# Interface chemistry of a nanobody against a Caulobacteraceae head decoration protein

The target is a head decoration protein from Caulobacteraceae, or possibly one domain of it: MDVVKFTKPRTEGDLIAMELEPNYCRDEVTYLAGSGSIRAIAQFAVLGAILTGTPTVSAAAAVSPNGGTPGNGAVGSLTADAGAMEGVYQVLIIEPAANGGTFEVQRPDGTVDGAGVIGTAYNGMINFTLADGANDFVSGDRIAITVDYPLTGARKFAAIDFSAANGLQNAAGIAPKAYSVPDGSDLTGVALRRGPMLVRAEELAWPAGATADQKAGATAQLASLGIVVRTSG

The starting binder is a 118-residue nanobody: QVQLQESGGGLVQPGGSLRLSCIASGRTSNINVMGWFRQVPGKERTFVSGIWWNSRRTYYVNSVKGRFTISRDRAKNTVYLQMNSLKPEDTAVYYCAAFDFLEEKRYWGQGTQVTVSS

A model of the two together, with the target as the first chain:
């Protein structure tokens, strides 16, 4: 580094507009070791996590829009792929079940995981077969499917990496300060892990070259943790 | 200004249940989050549970997960805390809180005593 730029250090109050309870919203986490060099984590970096261990997956009862009566077919053979995005997926019924209906699977960040057919195995980040039941599914019916990973010991954090496939591509928190993680050694630090919390969008640090769509997706993932990202004023 | 009024505290045996209520009044249109905190004498007030007013998304400290349920009724401007399987360590003054994220303001109720003892 040939040039040192001196700027006023930012404080957590520059990022965090409101936080209900730091002892609830923050965790001690493991930051991923450097590989061949120190791993720099920028102040206010959006973090991803390497997702290890077997996720638990569960399906909620279907709901219809406006309080209608949804179909009641079961979600069978439900699993998640290794590295599947953590959070709540939505199985949205597109065509009614009466003649073998169709659905779309939406990821926790709002992007499309894929499309499927009732009665046929669906394979995406989550995998299942949606059966038709005594009550047919109708257009607009939704089934929430939750993917959870173990909270302790199974995750290592680093700056979000949108090119990864191991979990680092998905937002899992925010670094409240800069960290320099030694080459070859993990570092214990603090991360903002959940809300209710309001943060200022302009203070977040992103990977170089992050696109507006990537930032929007990560922002939706932070919102699913209860971390609301807003622009000033 | 937002005013918060708690009710529903009392004395209960271990394993028992209580339901706390908190009615919000005044300029409540900007409230984003409501929740419950508790305080044991001589200790700091601690978070128990919270709920996003519009989305109904809920949050719980681990020590109450599965035993406590937060809910709300928007028509009545009321948040509830259903407390089941109560333990002596749940004994505290319980405070209702409301949070206006736009104005960055926090409001507190006066508290209601919950006592869990044999």
């Amino acid at each position: 580094m040939d040039v040192v730029k001196f700027t006023k250090p930012r404080t957590e109050g520059d990022l965090i507009a409101m936080e209900l309870e730091p002892n609830y919203c923050r965790d001690e986490v493991t930051y991923l070791a450097g590989s061949g060099s120190i791993r720099a984590i920028a102040q206010f970096a959006v973090l991803g996590a390497i997702l290890t261990g077997t996720p638990t997956v569960s399906a909620a009862a279907a709901v219809s829009p406006n309080g209608g009566t949804p179909g009641n077919g079961a979600v069978g053979s439900l699993t998640a792929d290794a590295g599947a995005m953590e959070g709540v997926y939505q199985v949205l019924i597109i065509e009614p079940a009466a003649n073998g209906g169709t659905f779309e699977v939406q990821r926790p960040d709002g992007t499309v995981d894929g499309a499927g057919v009732i009665g046929t195995a669906y394979n995406g980040m989550i995998n299942f077969t949606l059966a038709d039941g005594a009550n047919d599914f109708v257009s607009g019916d939704r089934i929430a499917i939750t993917v959870d990973y173990p909270l302790t010991g199974a995750r290592k954090f680093a700056a979000i990496d949108f090119s990864a496939a191991n979990g680092l591509q998905n937002a899992a928190g925010i670094a409240p300060k800069a960290y320099s993680v030694p080459d070859g050694s993990d570092l214990t630090g603090v991360a903002l892990r959940r809300g209710p919390m309001l943060v200022r969008a302009e203070e977040l640090a992103w990977p170089a070259g992050a696109t507006a769509d990537q930032k929007a997706g990560a922002t939706a993932q932070l919102a699913s943790l209860g971390i609301v990202v807003r622009t000033s004023g | 200004q937002v005013q918060l009024q708690e009710s529903g505290g009392g004395l209960v045996q271990p394993g028992g249940s209580l339901r706390l209520s908190c009615i919000a009044s005044g300029r409540t249109s900007n409230i984003n989050v409501m929740g419950w905190f508790r305080q044991v004498p001589g200790k700091e007030r601690t978070f128990v549970s919270g709920i996003w007013w519009n989305s109904r998304r809920t949050y719980y400290v681990n020590s109450v997960k599965g035993r406590f349920t937060i809910s709300r009724d928007r028509a009545k401007n009321t948040v509830y805390l259903q407390m089941n399987s109560l333990k002596p360590e749940d004994t505290a003054v319980y405070y209702c809180a409301a949070f206006d994220f736009l104005e960055e303001k926090r409001y507190w109720g006066q508290g209601t005593q919950v006592t869990v003892s044999s």

The site centres on a nonpolar surface formed by target Met18, Leu20, Pro196, Met197, Leu198 and Val228, with Tyr24, Arg200 and accessible backbone nearby. Numbering is sequential along each chain and follows no antibody scheme. All structures and effects described here come from computation, with no experimental measurement.

## CDR3 and CDR1 at the periphery

The first candidate changes binder Asp100, which only grazes target Met18, to Asn. Predicted binding after this substitution is essentially unchanged, and the starting design stands. Asn100 is equally peripheral, suggesting that the charge matters little.

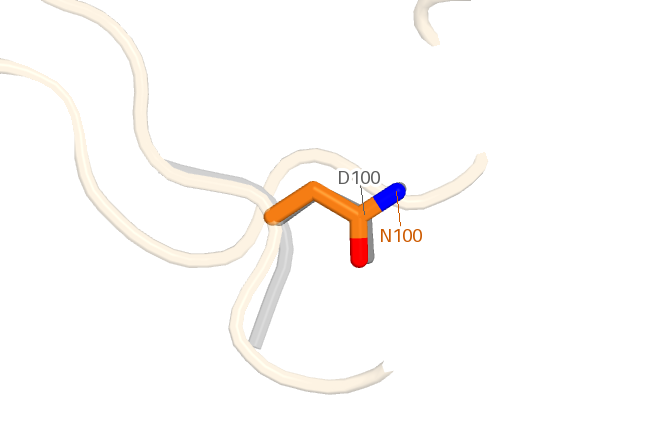
Asp100 to Asn, with the old side chain gray and the new one orange; target residues, blue in other close-ups, are too distant to be drawn. The close-ups each come from a single predicted structure, whose polar contacts are dashed; a bond that most other predictions lack is treated as absent in the text.

Binder Asn32, which has no stable target contact, is next changed to Trp. Against the starting design, this candidate is predicted to bind about equally well and is set aside. The indole reaches target Val228, but that contact apparently adds little.

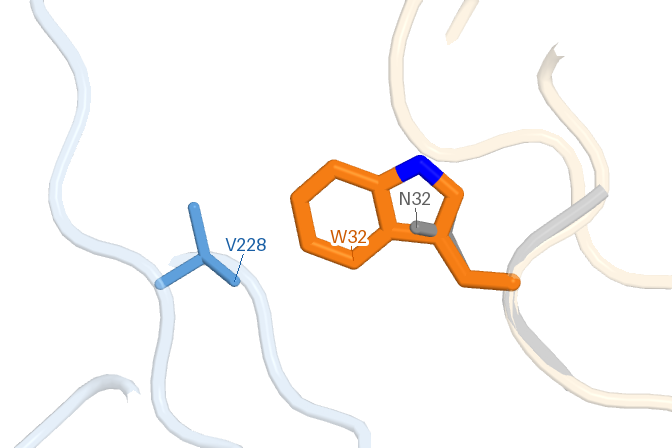
Asn32 to Trp beside target Val228, with the old binder laid onto the new pose.

## Around target Leu20 and Pro196

Trp52 to Gln is paired with Phe99 to Tyr. Binder Trp52 rests on target Pro196 and Val228, and binder Phe99 on target Met18 and Leu20. With both made, modelled affinity is preserved, and neither is kept. Gln52 only brushes the target, while Tyr99 retains the old ring's partners. Binder Phe101 gains a backbone hydrogen bond to target Arg230 and binder Arg106 leaves target Met18, so gains and losses may cancel.

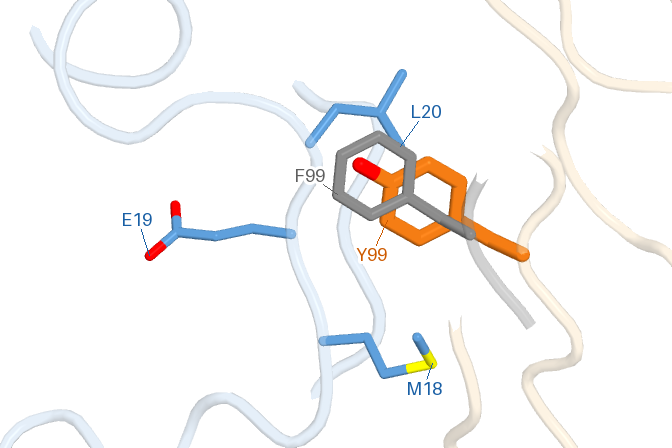
Phe99 to Tyr, with target Met18, Glu19 and Leu20.

Binder Val33, which lies against target Leu20 and Pro196, is changed to Tyr. Predicted binding is reduced, so valine stays. No reliable pose emerges to explain this, although the ring may be too bulky for the space.

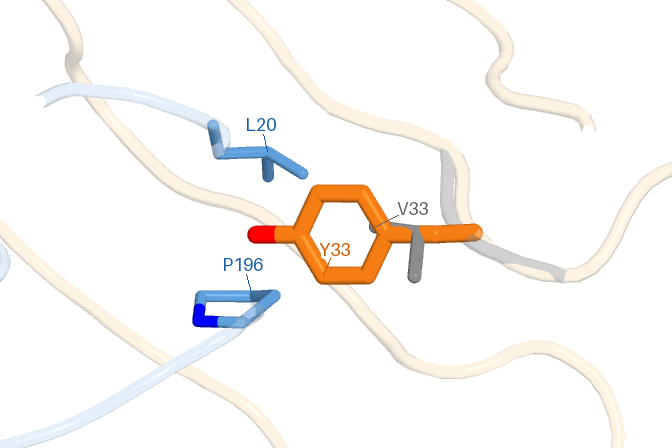
Val33 to Tyr, laid onto the earlier pose beside target Leu20 and Pro196.

Trp52 to Thr removes the indole that covers target Pro196 and Val228. The candidate is expected to bind about as well as the starting design, which is retained. Thr52 makes no lasting contact. Binder Val33 loses target Leu20, binder Glu104 loses its salt bridge to target Arg200, and binder Arg57 gains contact with target Ser224. The tryptophan thus appears dispensable.

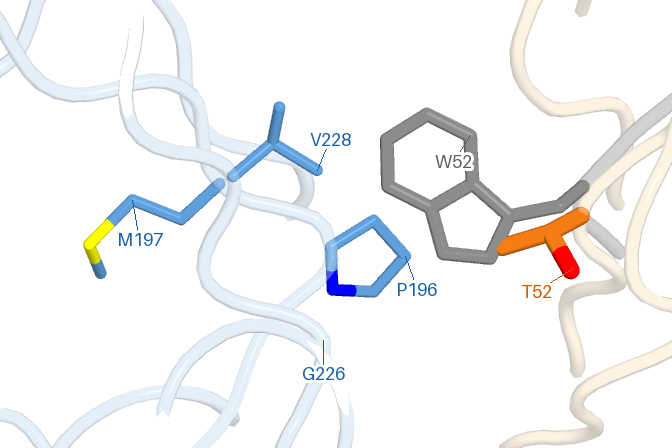
Trp52 to Thr, with target Pro196, Met197, Gly226 and Val228.

Trp52 to Met replaces the same indole, this time alongside Tyr59 to His. Binder Tyr59 lies against target Tyr24, Gly195, Pro196 and Gly226. With this pair, computed affinity climbs, and the candidate becomes the best design so far. Met52 keeps target Pro196, and binder Arg57 again meets target Ser224. His59 retains most of the tyrosine's packing and adds hydrogen bonds to target Tyr24 and the Gly195 backbone. These bonds plausibly contribute, but neither substitution is tested alone.

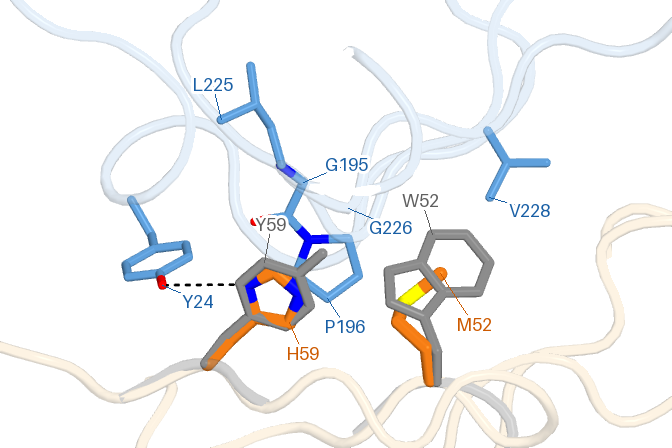
Tyr59 to His and Trp52 to Met near target Tyr24, Gly195, Pro196 and Val228, with the old binder laid onto the new pose.

## The CDR2 and CDR3 faces

Arg56 to Tyr is combined with Lys105 to Val. Binder Arg56 has no persistent partner, and binder Lys105 only skims target Met18. Predicted binding falls below that of the best design so far, and both are dropped. Tyr56 and Val105 merely graze target Gln90 and Met18, respectively, while binder His59 loses its packing against target Gly195. That loss, or the removal of positive charge, may be responsible.

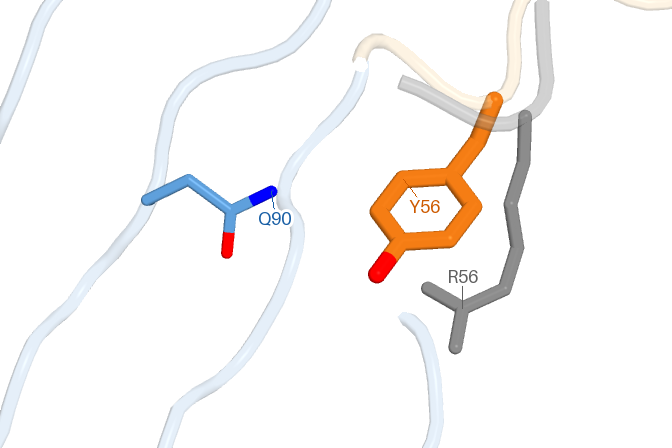
Arg56 to Tyr near target Gln90, with the old binder laid onto the new pose.

Another candidate joins His59 to Gln with Phe99 to His. Binder His59 hydrogen-bonds to target Tyr24 and Gly195, and binder Phe99 covers target Met18 and Leu20. Relative to the best design so far, it is predicted to bind far worse and is discarded. Its pose is too uncertain to assign contacts. Flexible glutamine may replace a ring poorly, and histidine may be too polar at position 99, but the effects cannot be separated.

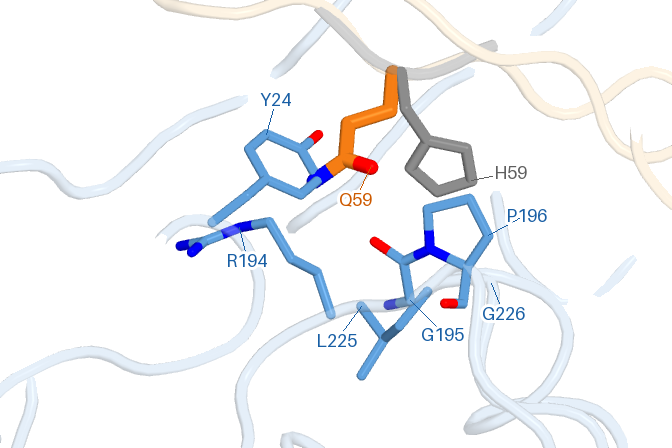
His59 to Gln, laid onto the earlier pose near target Tyr24, Gly195 and Pro196.

Binder Phe101 is changed to Met. Its ring now lies across target Met18, Met197, Leu198 and Val228, and its backbone bonds to target Arg230. Modelled affinity drops sharply, so phenylalanine stays. The candidate cannot be placed with confidence; a flexible hydrophobic chain probably cannot cover this patch as a broad ring does.

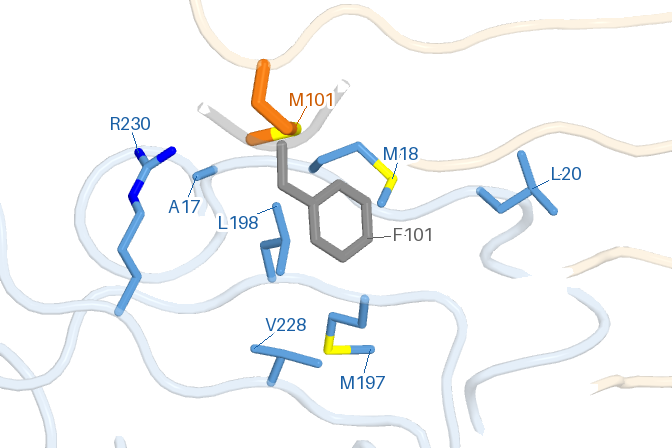
Phe101 to Met, with target Met18, Met197, Leu198, Val228 and Arg230.

## Around target Met197 and Gly226

Binder Met52, which contacts only target Pro196, is changed to Tyr. Predicted binding is greatly improved, and Tyr52 is carried forward. It sits against target Pro196, Gly226 and Val228 and hydrogen-bonds to the backbone of target Met197 and Gly226, although binder Arg57 loses a bond to the target Ser224 backbone. Because aromatic Trp and polar Gln and Thr fare alike in earlier candidates, the gain probably comes from a ring that both packs and holds a hydroxyl within reach of the backbone.

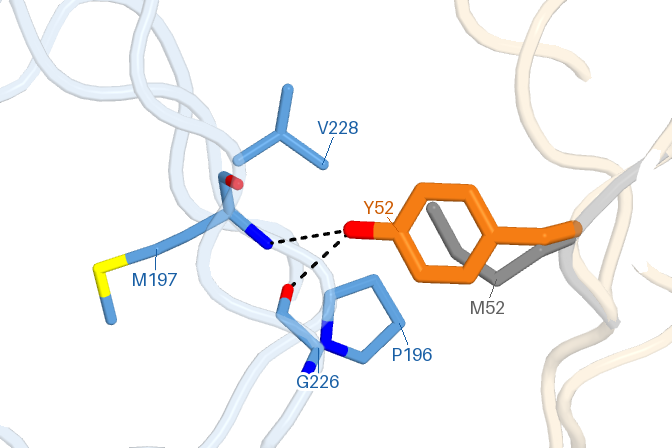
Met52 to Tyr among target Pro196, Met197, Gly226 and Val228, with the old binder laid onto the new pose.

Binder Phe101, still spanning target Met18, Met197, Leu198 and Val228, is next changed to Pro. Against the best design so far, this candidate is expected to bind much worse and is rejected. No dependable pose is obtained. As with methionine, loss of the aromatic surface is a likely cause, and proline may also distort CDR3.

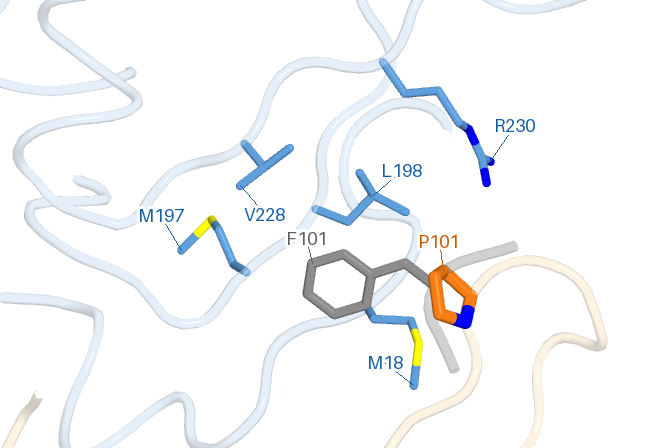
Phe101 to Pro, laid onto the earlier pose near target Met18, Met197, Leu198 and Val228.

Arg57 to Gln replaces a side chain that bonds to the backbone of target Ala223 and leans on target Ser224. Here computed affinity rises, and Gln57 joins the best design so far. It hydrogen-bonds to the backbone of both target Ala223 and Gly226, suggesting that the shorter, neutral amide better fits this junction of helix and loop.

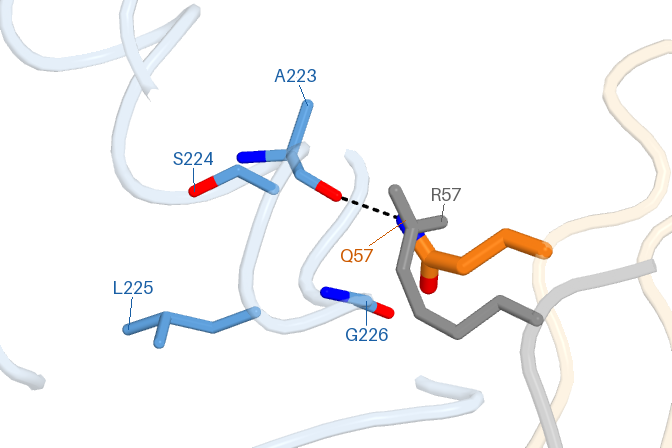
Arg57 to Gln, with target Ala223, Ser224, Leu225 and Gly226.

## Along target Met18 to Tyr24

Phe99 to Tyr returns, now with Phe101 to Thr. Both original rings touch target Met18; the former also meets target Leu20, and the latter target Met197, Leu198 and Val228. Predicted binding is greatly reduced, and neither is kept. Tyr99 retains only target Met18, Thr101 scarcely reaches target Leu198, and binder Glu104 loses target Met18. New contacts from binder Val33, Phe47 and Arg106 to target Leu20 apparently fail to compensate. The earlier candidates make position 101 the likelier cause, though this pair does not isolate it.

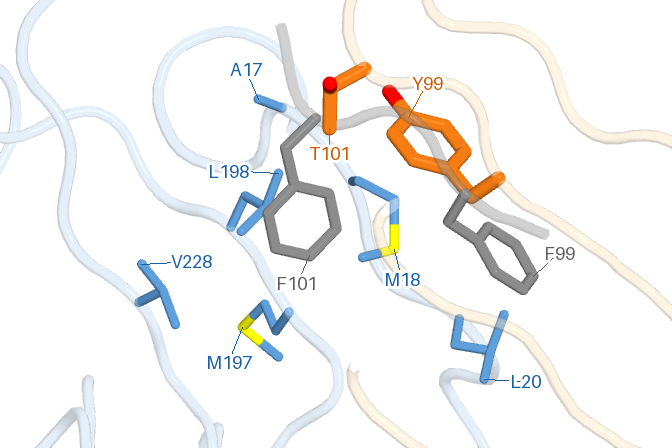
Phe101 to Thr and Phe99 to Tyr, with target Met18, Leu20, Met197, Leu198 and Val228.

His59 to Ile is combined with Arg106 to Leu. Binder His59 bonds to target Tyr24 and Gly195, and binder Arg106 to the target Glu19 backbone. Compared with the best design so far, the candidate is predicted to bind far worse and is not adopted. Its pose is unresolved, but neither aliphatic side chain can form hydrogen bonds, so either could contribute.

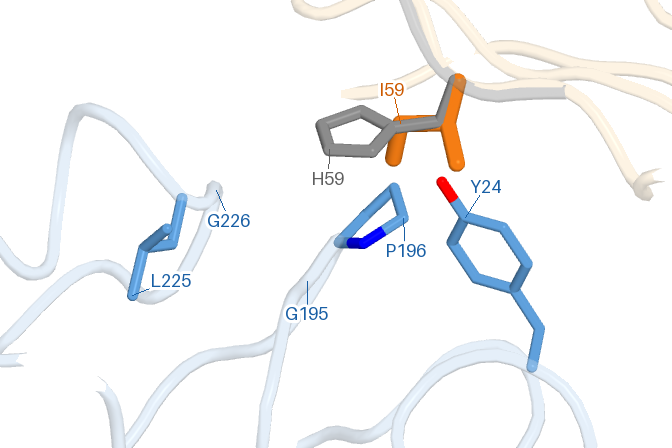
His59 to Ile, laid onto the earlier pose near target Tyr24, Gly195 and Pro196.

## The interface as a whole

The best design overall carries Trp52 to Tyr, Arg57 to Gln and Tyr59 to His. Its interface is modelled with confidence, and it is predicted to bind far better than the starting nanobody.

Its sequence is: QVQLQESGGGLVQPGGSLRLSCIASGRTSNINVMGWFRQVPGKERTFVSGIYWNSRQTHYVNSVKGRFTISRDRAKNTVYLQMNSLKPEDTAVYYCAAFDFLEEKRYWGQGTQVTVSS

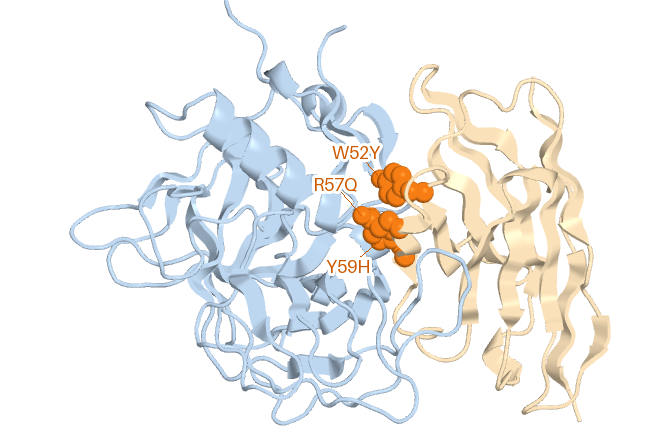
The final complex, with the target pale blue, the binder pale orange and the side chains that differ from the start as orange spheres.

The predictions favor a CDR2 that combines packing with hydrogen bonds to the target backbone: binder Tyr52 for target Met197 and Gly226, binder Gln57 for target Ala223 and Gly226, and, on less direct evidence, binder His59 for target Gly195 and the Tyr24 side chain. In CDR3 they favor Phe101 and probably a largely nonpolar ring at position 99 over the hydrophobic patch. In support, binder Phe47 lies against target Glu21 and Tyr24, binder Glu104 pairs with target Arg200 and Arg230, and binder Arg106 bonds to the target Glu19 backbone.

In the binder, the predictions disfavor replacing Phe101, enlarging Val33 to Tyr, and the paired substitutions that remove His59 or both Arg56 and Lys105. The peripheral substitutions tried at positions 32 and 100 offer no predicted gain.